# Mutating a nanobody against a DUF4145 domain-containing protein

The target, a DUF4145 domain-containing protein from Burkholderiales (possibly one domain of it): MNRLFEATCEELNERFKRAKLPLSYHNGFIQIVSDPMTEEKISKPFWELIANSKWKNVEIDMMEAIDRRESAQRDPAFYAAKALESVIKIISKDKGWTRGNERGASQFIDNLQSVKSGAFITDWEADCLRLIFGKVRNELGHGPGGEPMPELTLEQTDWVIEAAMSWTKSLIERM

The starting binder, a 113-residue nanobody: DVQLQASGGGSVQAGGSLRLSCVASQNLFSFYYAGWYRQVPGSQRERVALISIAPQPYAGSVEGRFTISRDNAKNSIYLQMNNLKPEDSAVYYCRAFASGFYWGQGTQVTVSS

Modelled complex:
């Protein structure tokens, strides 16, 4: 009985793969899965690199982003951006580039861009990061004040999550 | 194929305790994180607890009463449930995440008043 059920599940998932549908079935649940290239080049390296206590807050926020995205809850992209902000803060602190009076993500980006850091990131990389935080973190973060929060499409949400993972991978690998 | 096997459900009176277990067919380090969810029929699944290296914040309704833990040597995660209430009655599922989500089959928890 259990063997037949397992074989049926494997057959269903193989048919999803052959049809190039981004779906998988497991124990009564159908889910959307990322394509294999994204998993191999972005997601897997991200999780491997942050798998220690130093990155605990990055892990917490990315787990929240992915869980919210899977359950179609609000603001998964906000949590992905929050995870990336934690990466920047942790690197700045770990390398001794903090000034002690940073008030937001932009000032931590300044630290990574600074002469003291030896330009750990380039000016154009800093611009990219500021754009992400400005649009995703700051604009989406207005919700608790009673204003409606902007809604991203599933594809836009996936892009932000993947971008946060990719940035995290690159930044950690430079340390 | 990844298999998760949840067990430890049953009937208990309010105020009682249960310990749920979830055994994975693979090493727990092959997953990025895992956790427990519960569902009353006709309702959406509710996240109860998540764990990676250490537990994440719990659902508010179970904070202080439930504890998630893992035993890497036994490829298992656990949910210790104390001071159970009738509103905790649900089917409990373990779930692990890697390239996708892997669900255990549910185990029924029934708390009588």
């Amino acid at each position: 009985m259990n063997r037949l059920f397992e074989a049926t599940c494997e057959e269903l998932n193989e048919r999803f793969k052959r049809a190039k549908l981004p779906l998988s079935y497991h124990n009564g649940f159908i889910q959307i899965v990322s394509d294999p290239m994204t998993e191999e080049k972005i997601s897997k390296p991200f999780w491997e690199l942050i798998a220690n206590s130093k990155w605990k807050n990055v892990e917490i926020d990315m787990m929240e982003a992915i869980d919210r995205r899977e359950s179609a809850q609000r603001d998964p992209a906000f949590y992905a951006a929050k995870a990336l902000e934690s990466v920047i803060k942790i690197i700045s602190k770990d390398k001794g580039w903090t000034r002690g009076n940073e008030r937001g993500a932009s000032q931590f980006i300044d630290n990574l861009q600074s002469v003291k850091s030896g330009a750990f990131i380039t000016d154009w990389e800093a611009d990219c990061l500021r754009l992400i935080f400005g649009k995703v973190r700051n604009e989406l973060g207005h919700g608790p004040g009673g204003e409606p929060m902007p809604e991203l499409t599933l594809e836009q949400t996936d892009w932000v999550i993947e971008a946060a993972m990719s940035w995290t991978k690159s930044l950690i690998e430079r340390m | 194929d990844v298999q998760l096997q949840a067990s430890g459900g049953g009937s208990v009176q309010a105020g009682g305790s249960l310990r749920l277990s979830c055994v994975a067919s693979q090493n727990l380090f092959s997953f990025y994180y895992a956790g427990w969810y519960r569902q009353v029929p006709g309702s959406q699944r509710e996240r109860v607890a998540l764990i990676s290296i250490a537990p994440q914040p719990y659902a508010g309704s179970v904070e202080g009463r439930f504890t998630i833990s893992r035993d890497n040597a036994k490829n298992s995660i656990y949910l210790q449930m104390n001071n159970l209430k009738p509103e905790d009655s649900a089917v409990y599922y373990c779930r692990a995440f890697a390239s996708g989500f892997y669900w255990g089959q549910g185990t029924q928890v029934t708390v009588s008043s």

The site is mostly helical. Target W47, I60, M63 and I66 offer a hydrophobic surface among the acidic E39, E59, E64, D67 and E70, while strands contribute H26, F29 and Q31. All three binder CDRs and part of the framework make contact. Numbering is sequential along each chain rather than following an antibody scheme.

All structures and outcomes are computed rather than measured, and each change in binding expresses how a model rates that variant's interface. Every step mutates the parent sequence, the best design up to that point, and is compared with it.

## 1. Y33F

Y33F leaves predicted affinity about level, and the parent sequence stays. In CDR1, Y33 rests against target W47 and M63. Phenylalanine keeps both contacts and also reaches target I66, which suggests that the ring matters here more than the hydroxyl.

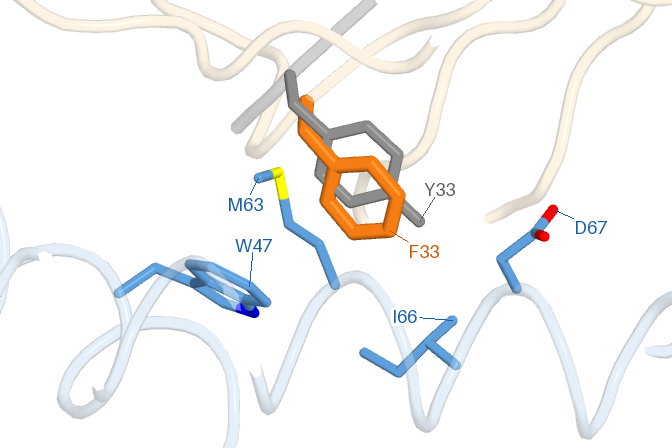
Y33F, with the old side chain in gray, the new one in orange, and target W47, M63, I66 and D67 in blue. Each close-up shows one of several predicted models, with close polar atoms joined by dashes; the discussion ignores those that don't recur across predictions.

## 2. S52N

With S52N, predicted affinity falls sharply. The CDR2 serine hydrogen-bonds to target E59, whereas the variant cannot be placed reliably on the target. Asparagine can also donate a hydrogen bond, but its larger amide may not fit the same space.

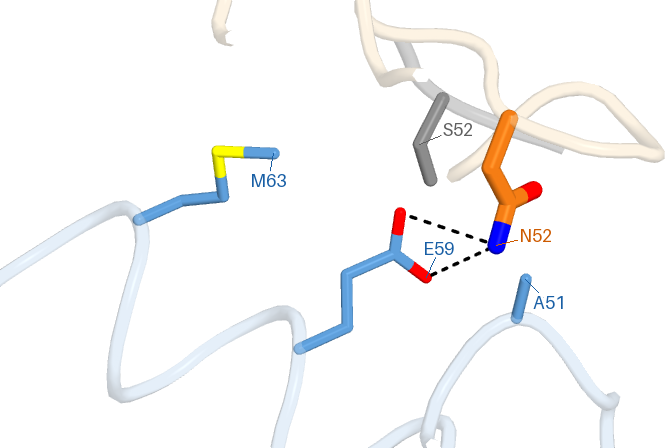
S52N beside target A51, E59 and M63.

## 3. S99G

S99G underperforms in silico. S99, in CDR3, lies against target E39, and with glycine the binding mode becomes uncertain. Removing the side chain may cost that contact, loosen the loop, or both.

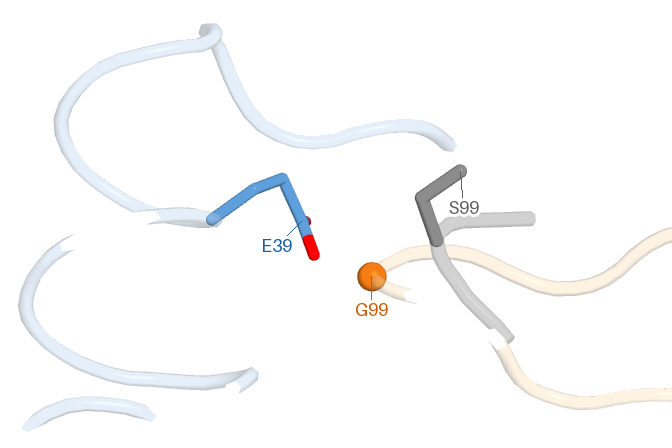
S99G with target E39.

## 4. Y32N

Y32N brings a large fall in predicted affinity. The CDR1 tyrosine hydrogen-bonds to target E39 while leaning on target W47. The variant yields no dependable complex, plausibly because asparagine has neither the reach nor the ring to do both jobs.

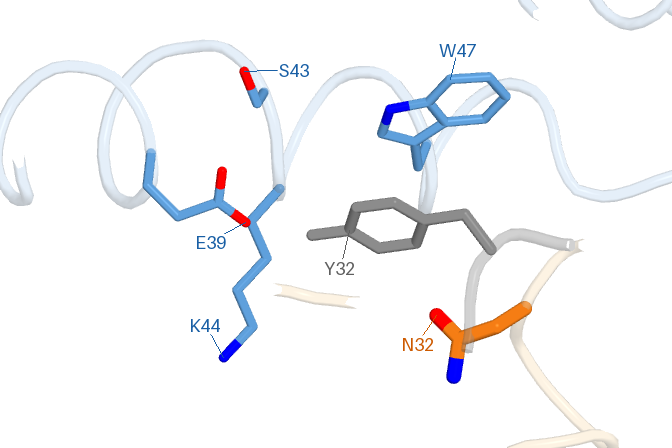
Y32N laid onto the earlier design's pose, with target E39, S43, K44 and W47.

## 5. F101Y

F101Y underperforms badly in silico. In CDR3, F101 makes a backbone hydrogen bond to target Q31 and nestles against Q31, I66 and E70. The variant's placement is unclear, but an added hydroxyl could crowd this spot or be buried without a partner.

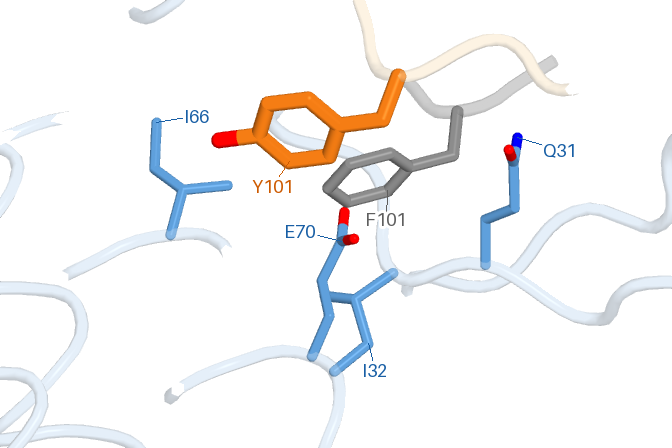
F101Y among target Q31, I32, I66 and E70.

## 6. Y32F

Predicted affinity falls steeply with Y32F. The ring that meets target W47 is retained, but the hydroxyl that bonds to target E39 is gone, and no convincing pose emerges. So small a chemical change points to that hydrogen bond as important.

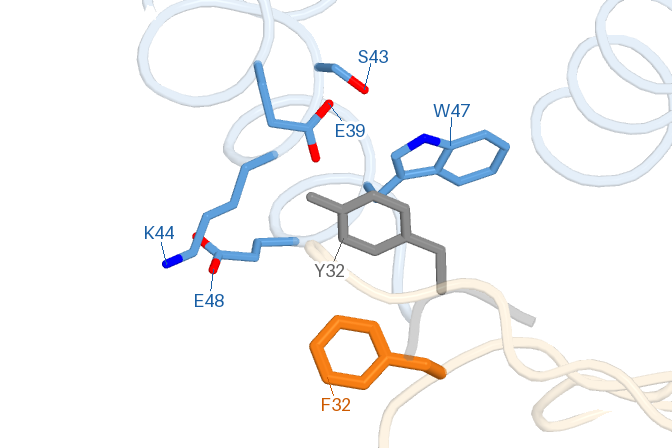
Y32F with target E39, S43, K44, W47 and E48.

## 7. F97M+A98L

The CDR3 pair F97M+A98L underperforms in silico. F97 touches target W47 and I66, while methionine keeps only W47. A98 grazes target E39, and leucine finds no lasting contact. The binder shifts, its Y32 trading the hydrogen bond with target E39 for one with E48, and its S99 leaving E39. This rearrangement may explain the loss, though neither mutation can be singled out.

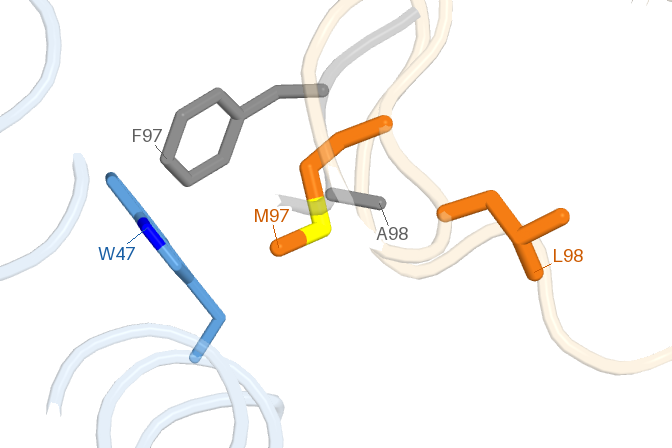
F97M+A98L near target W47, with the old binder laid onto the new pose.

## 8. A54H

A54H raises predicted affinity and enters the parent sequence. The CDR2 alanine has no stable contact, whereas histidine reaches A51 in a target loop. Binder Y33 also gains target I66 and binder L50 gains target D67, although binder I53 loses target N52. The larger side chain seems to put an idle position to use.

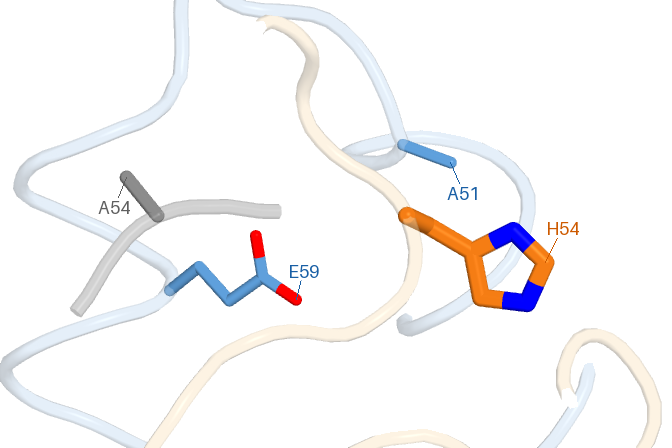
A54H near target A51 and E59, with the old binder laid onto the new pose.

## 9. F101L

F101L sends predicted affinity far down. Leucine only brushes target Q31, giving up phenylalanine's backbone hydrogen bond there and its contact with target E70. The pose moves, and binder V2 loses its backbone bond to target H26. Since tyrosine also fares poorly, the position appears to need a flat, unsubstituted ring.

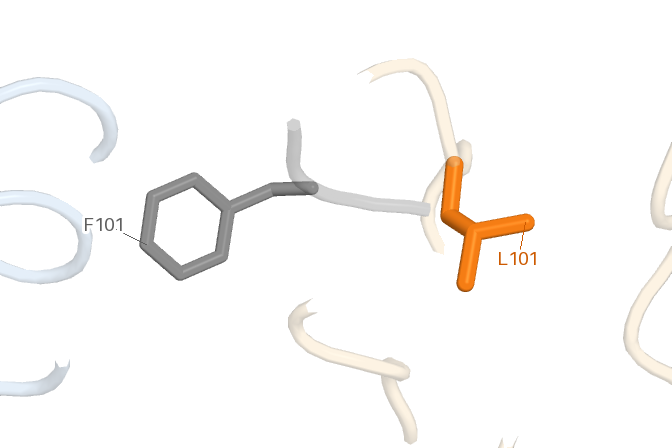
F101L, with the old binder laid onto the new pose and no target residue near enough to draw.

## 10. R95N+S99V

R95N+S99V underperforms by a wide margin in silico. In the parent's CDR3, R95 forms a salt bridge with target D67 and S99 touches target E39; the variant has no reliable pose. Losing a positive charge beside an acidic helix is a plausible cause, but the branched valine may also contribute.

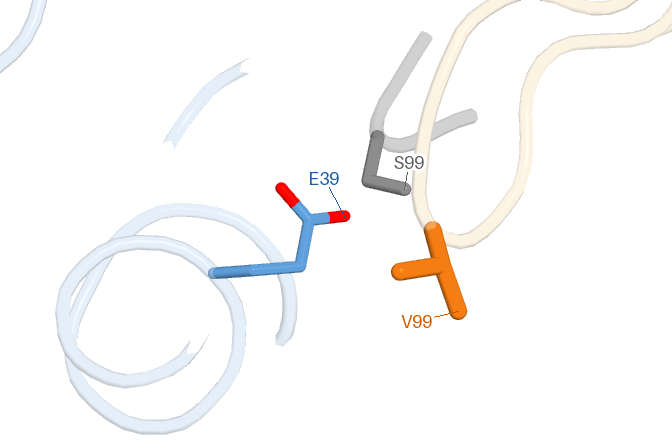
S99V with target E39.

## 11. P55A

P55A outperforms the parent sequence in silico and is carried forward. The CDR2 proline hardly meets target A51, whereas alanine settles against target K56 and I60. Binder H54 adds target S53, and binder Y32 adds packing with target E39 and K44. Releasing proline's backbone constraint may let the loop sit better along the helix.

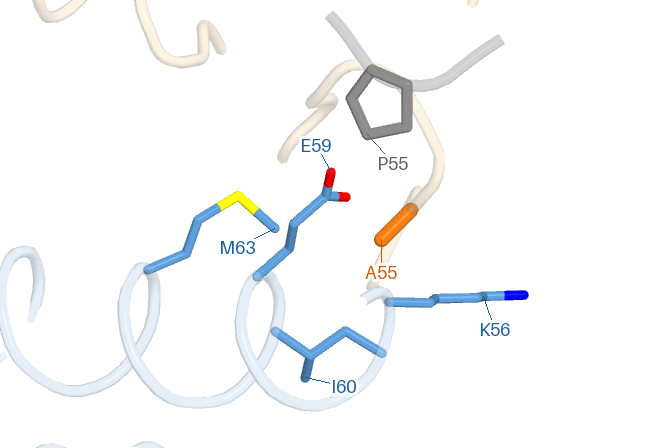
P55A with target K56, E59, I60 and M63, the old binder laid onto the new pose.

## 12. P57I+G100Q

Predicted affinity rises with P57I+G100Q, and both mutations are kept. In CDR2, P57 touches only target M63, while isoleucine spans I60, M63 and E64, a good match for that partly hydrophobic surface. In CDR3, G100 skims target Q31 and V33, while glutamine rests on V33 and hydrogen-bonds to target S24. The gain comes despite binder R47 approaching the like-charged target R68. This step alone cannot divide the credit.

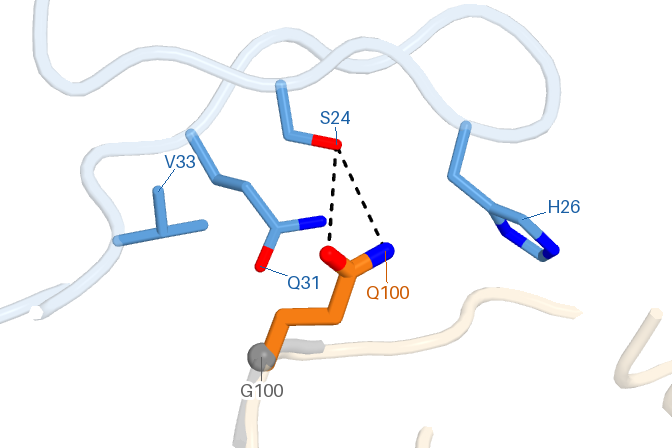
G100Q with target S24, H26, Q31 and V33.

## 13. A55F

A55F causes a steep fall in predicted affinity. Phenylalanine keeps alanine's contacts with target K56 and I60 and adds E59 and M63. Elsewhere, however, binder Y33 loses target I66 and binder L50 loses target D67. The bulky ring may act as a wedge, gaining local contact at its neighbors' expense.

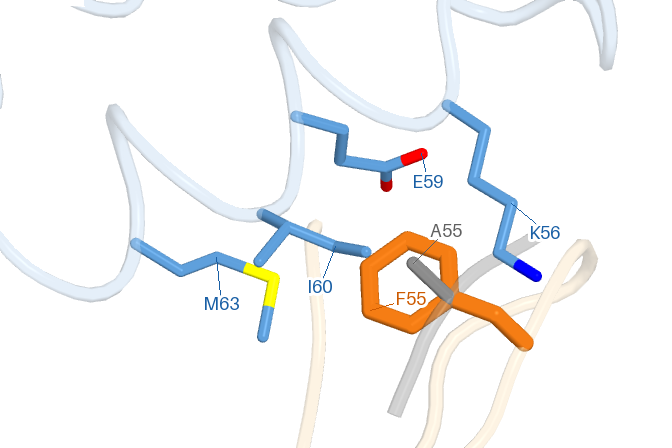
A55F against target K56, E59, I60 and M63.

## 14. Y32V+S52K

In silico, Y32V+S52K greatly underperforms. Valine touches target W47 and E48 but lacks tyrosine's hydrogen bond to E39. Lysine replaces serine's hydrogen bond to target E59 with a salt bridge and loses target M63. The pose shifts, and binder H54 leaves target A51. The new charge pair is evidently not enough, and either mutation could drive the loss.

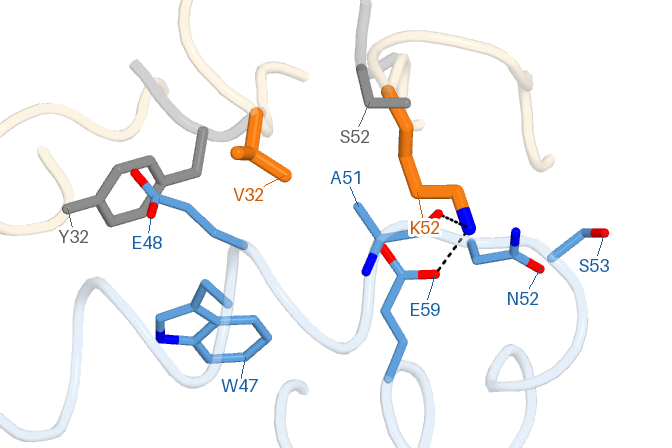
Y32V+S52K with target W47, E48, A51, N52, S53 and E59, the old binder laid onto the new pose.

## 15. Y33F+Q100G

Predicted affinity holds roughly steady with Y33F+Q100G, so the parent sequence stands. F33 keeps tyrosine's contacts with target W47, M63 and I66. Glycine gives up the hydrogen bond to target S24 and only skirts I32, V33 and S34, while binder R95 switches its salt bridge from target D67 to E70. Q100 thus looks dispensable, which hints that P57I supplies much of the gain in step 12.

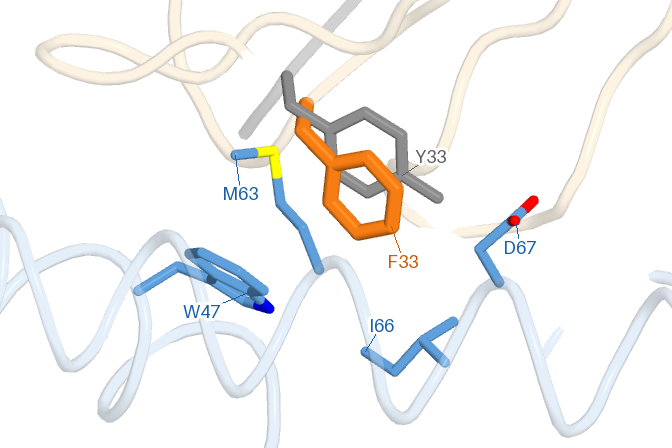
Y33F with target W47, M63, I66 and D67.

## 16. Y32L

Y32L lowers predicted affinity. Leucine still meets target W47 but loses both the hydrogen bond and the packing with target E39. Binder H54 and I57 also lose target A51 and E64, respectively. As with the other replacements for Y32, the missing link to E39 is a likely cost.

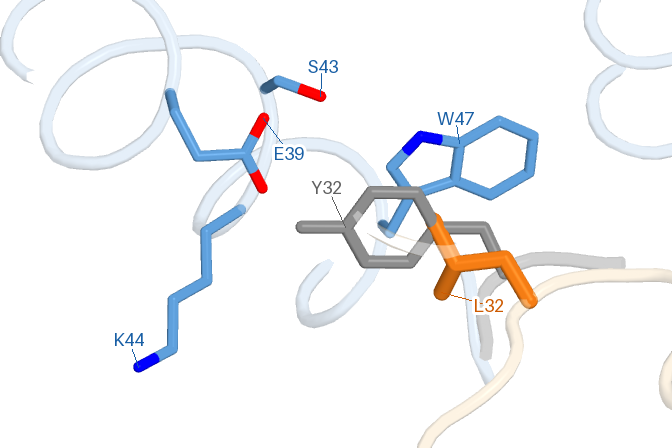
Y32L beside target E39, S43, K44 and W47.

## 17. Y33F

Y33F alone performs about on par with the current parent sequence in silico and is not adopted. Either ring contacts target W47, M63 and I66, again suggesting that this hydroxyl adds little.

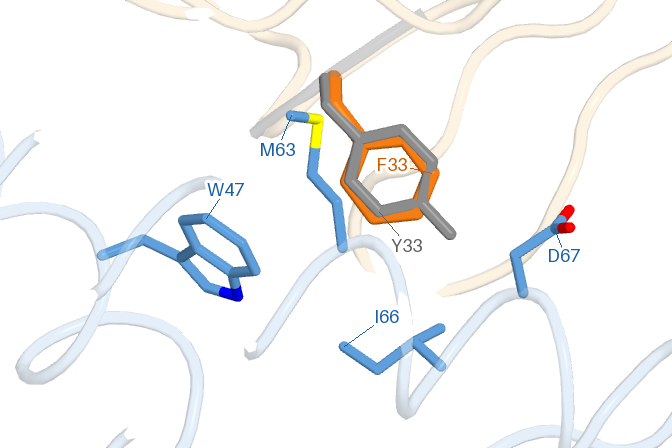
Y33F against target W47, M63, I66 and D67.

## 18. S52M+A55S

S52M+A55S produces a large drop in predicted affinity. Methionine lies against target E59, I60 and M63 but loses serine's hydrogen bond to E59. S55 retains alanine's contacts with target K56 and I60. Binder Y33 and L50 lose target I66 and D67, respectively. The earlier S52N result makes S52M the likelier cause, although A55S is not tested alone.

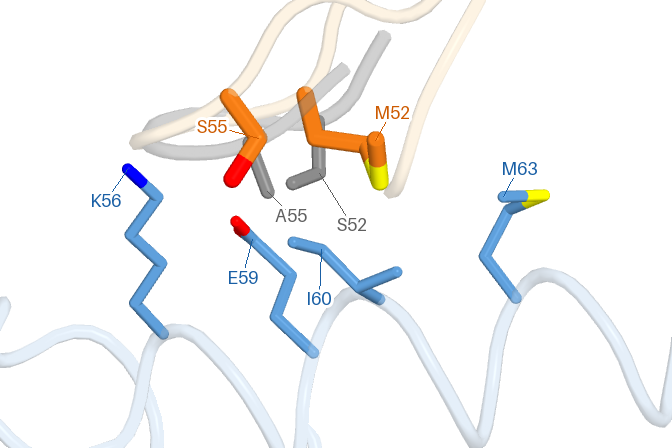
S52M+A55S with target K56, E59, I60 and M63.

## The best design and what the target favors

The best design carries A54H+P55A+P57I+G100Q. It far outperforms the start in silico, and its interface is predicted with confidence.

Final sequence: DVQLQASGGGSVQAGGSLRLSCVASQNLFSFYYAGWYRQVPGSQRERVALISIHAQIYAGSVEGRFTISRDNAKNSIYLQMNNLKPEDSAVYYCRAFASQFYWGQGTQVTVSS

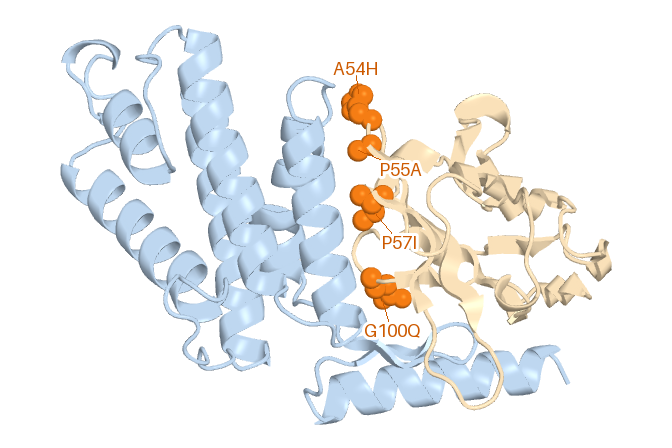
The whole final complex, with the target in pale blue, the binder in pale orange, and side chains that differ from the start as orange spheres.

The predictions favor a binder that covers the target's hydrophobic helical surface while supplying partners for the acids around it. Binder Y32 bonds to target E39, and the small S52 bonds to target E59. Binder R95 pairs with target D67, as does framework R47, which also reaches target E64. Binder V2 and W103 hold target H26 through backbone hydrogen bonds, though these framework positions are untested.

For packing, the predictions favor phenylalanine at binder position 101 and accept either tyrosine or phenylalanine at 33. F97 and S99 are best retained, although the evidence for F97, like that for R95, comes from a double mutation. Position 100 tolerates glycine or glutamine.

The clearest predicted gains lie in CDR2. Histidine at 54 meets the target's A51 to S53 loop and, in the final model, hydrogen-bonds to target E59. A small alanine suits 55, and a hydrophobic isoleucine probably suits 57.

The predictions disfavor removing the Y32 hydroxyl, adding one to F101 or swapping its ring for leucine, enlarging S52, and placing a bulky ring at 55. Extra contacts at one position do not ensure higher predicted affinity when the surrounding interface loses its fit.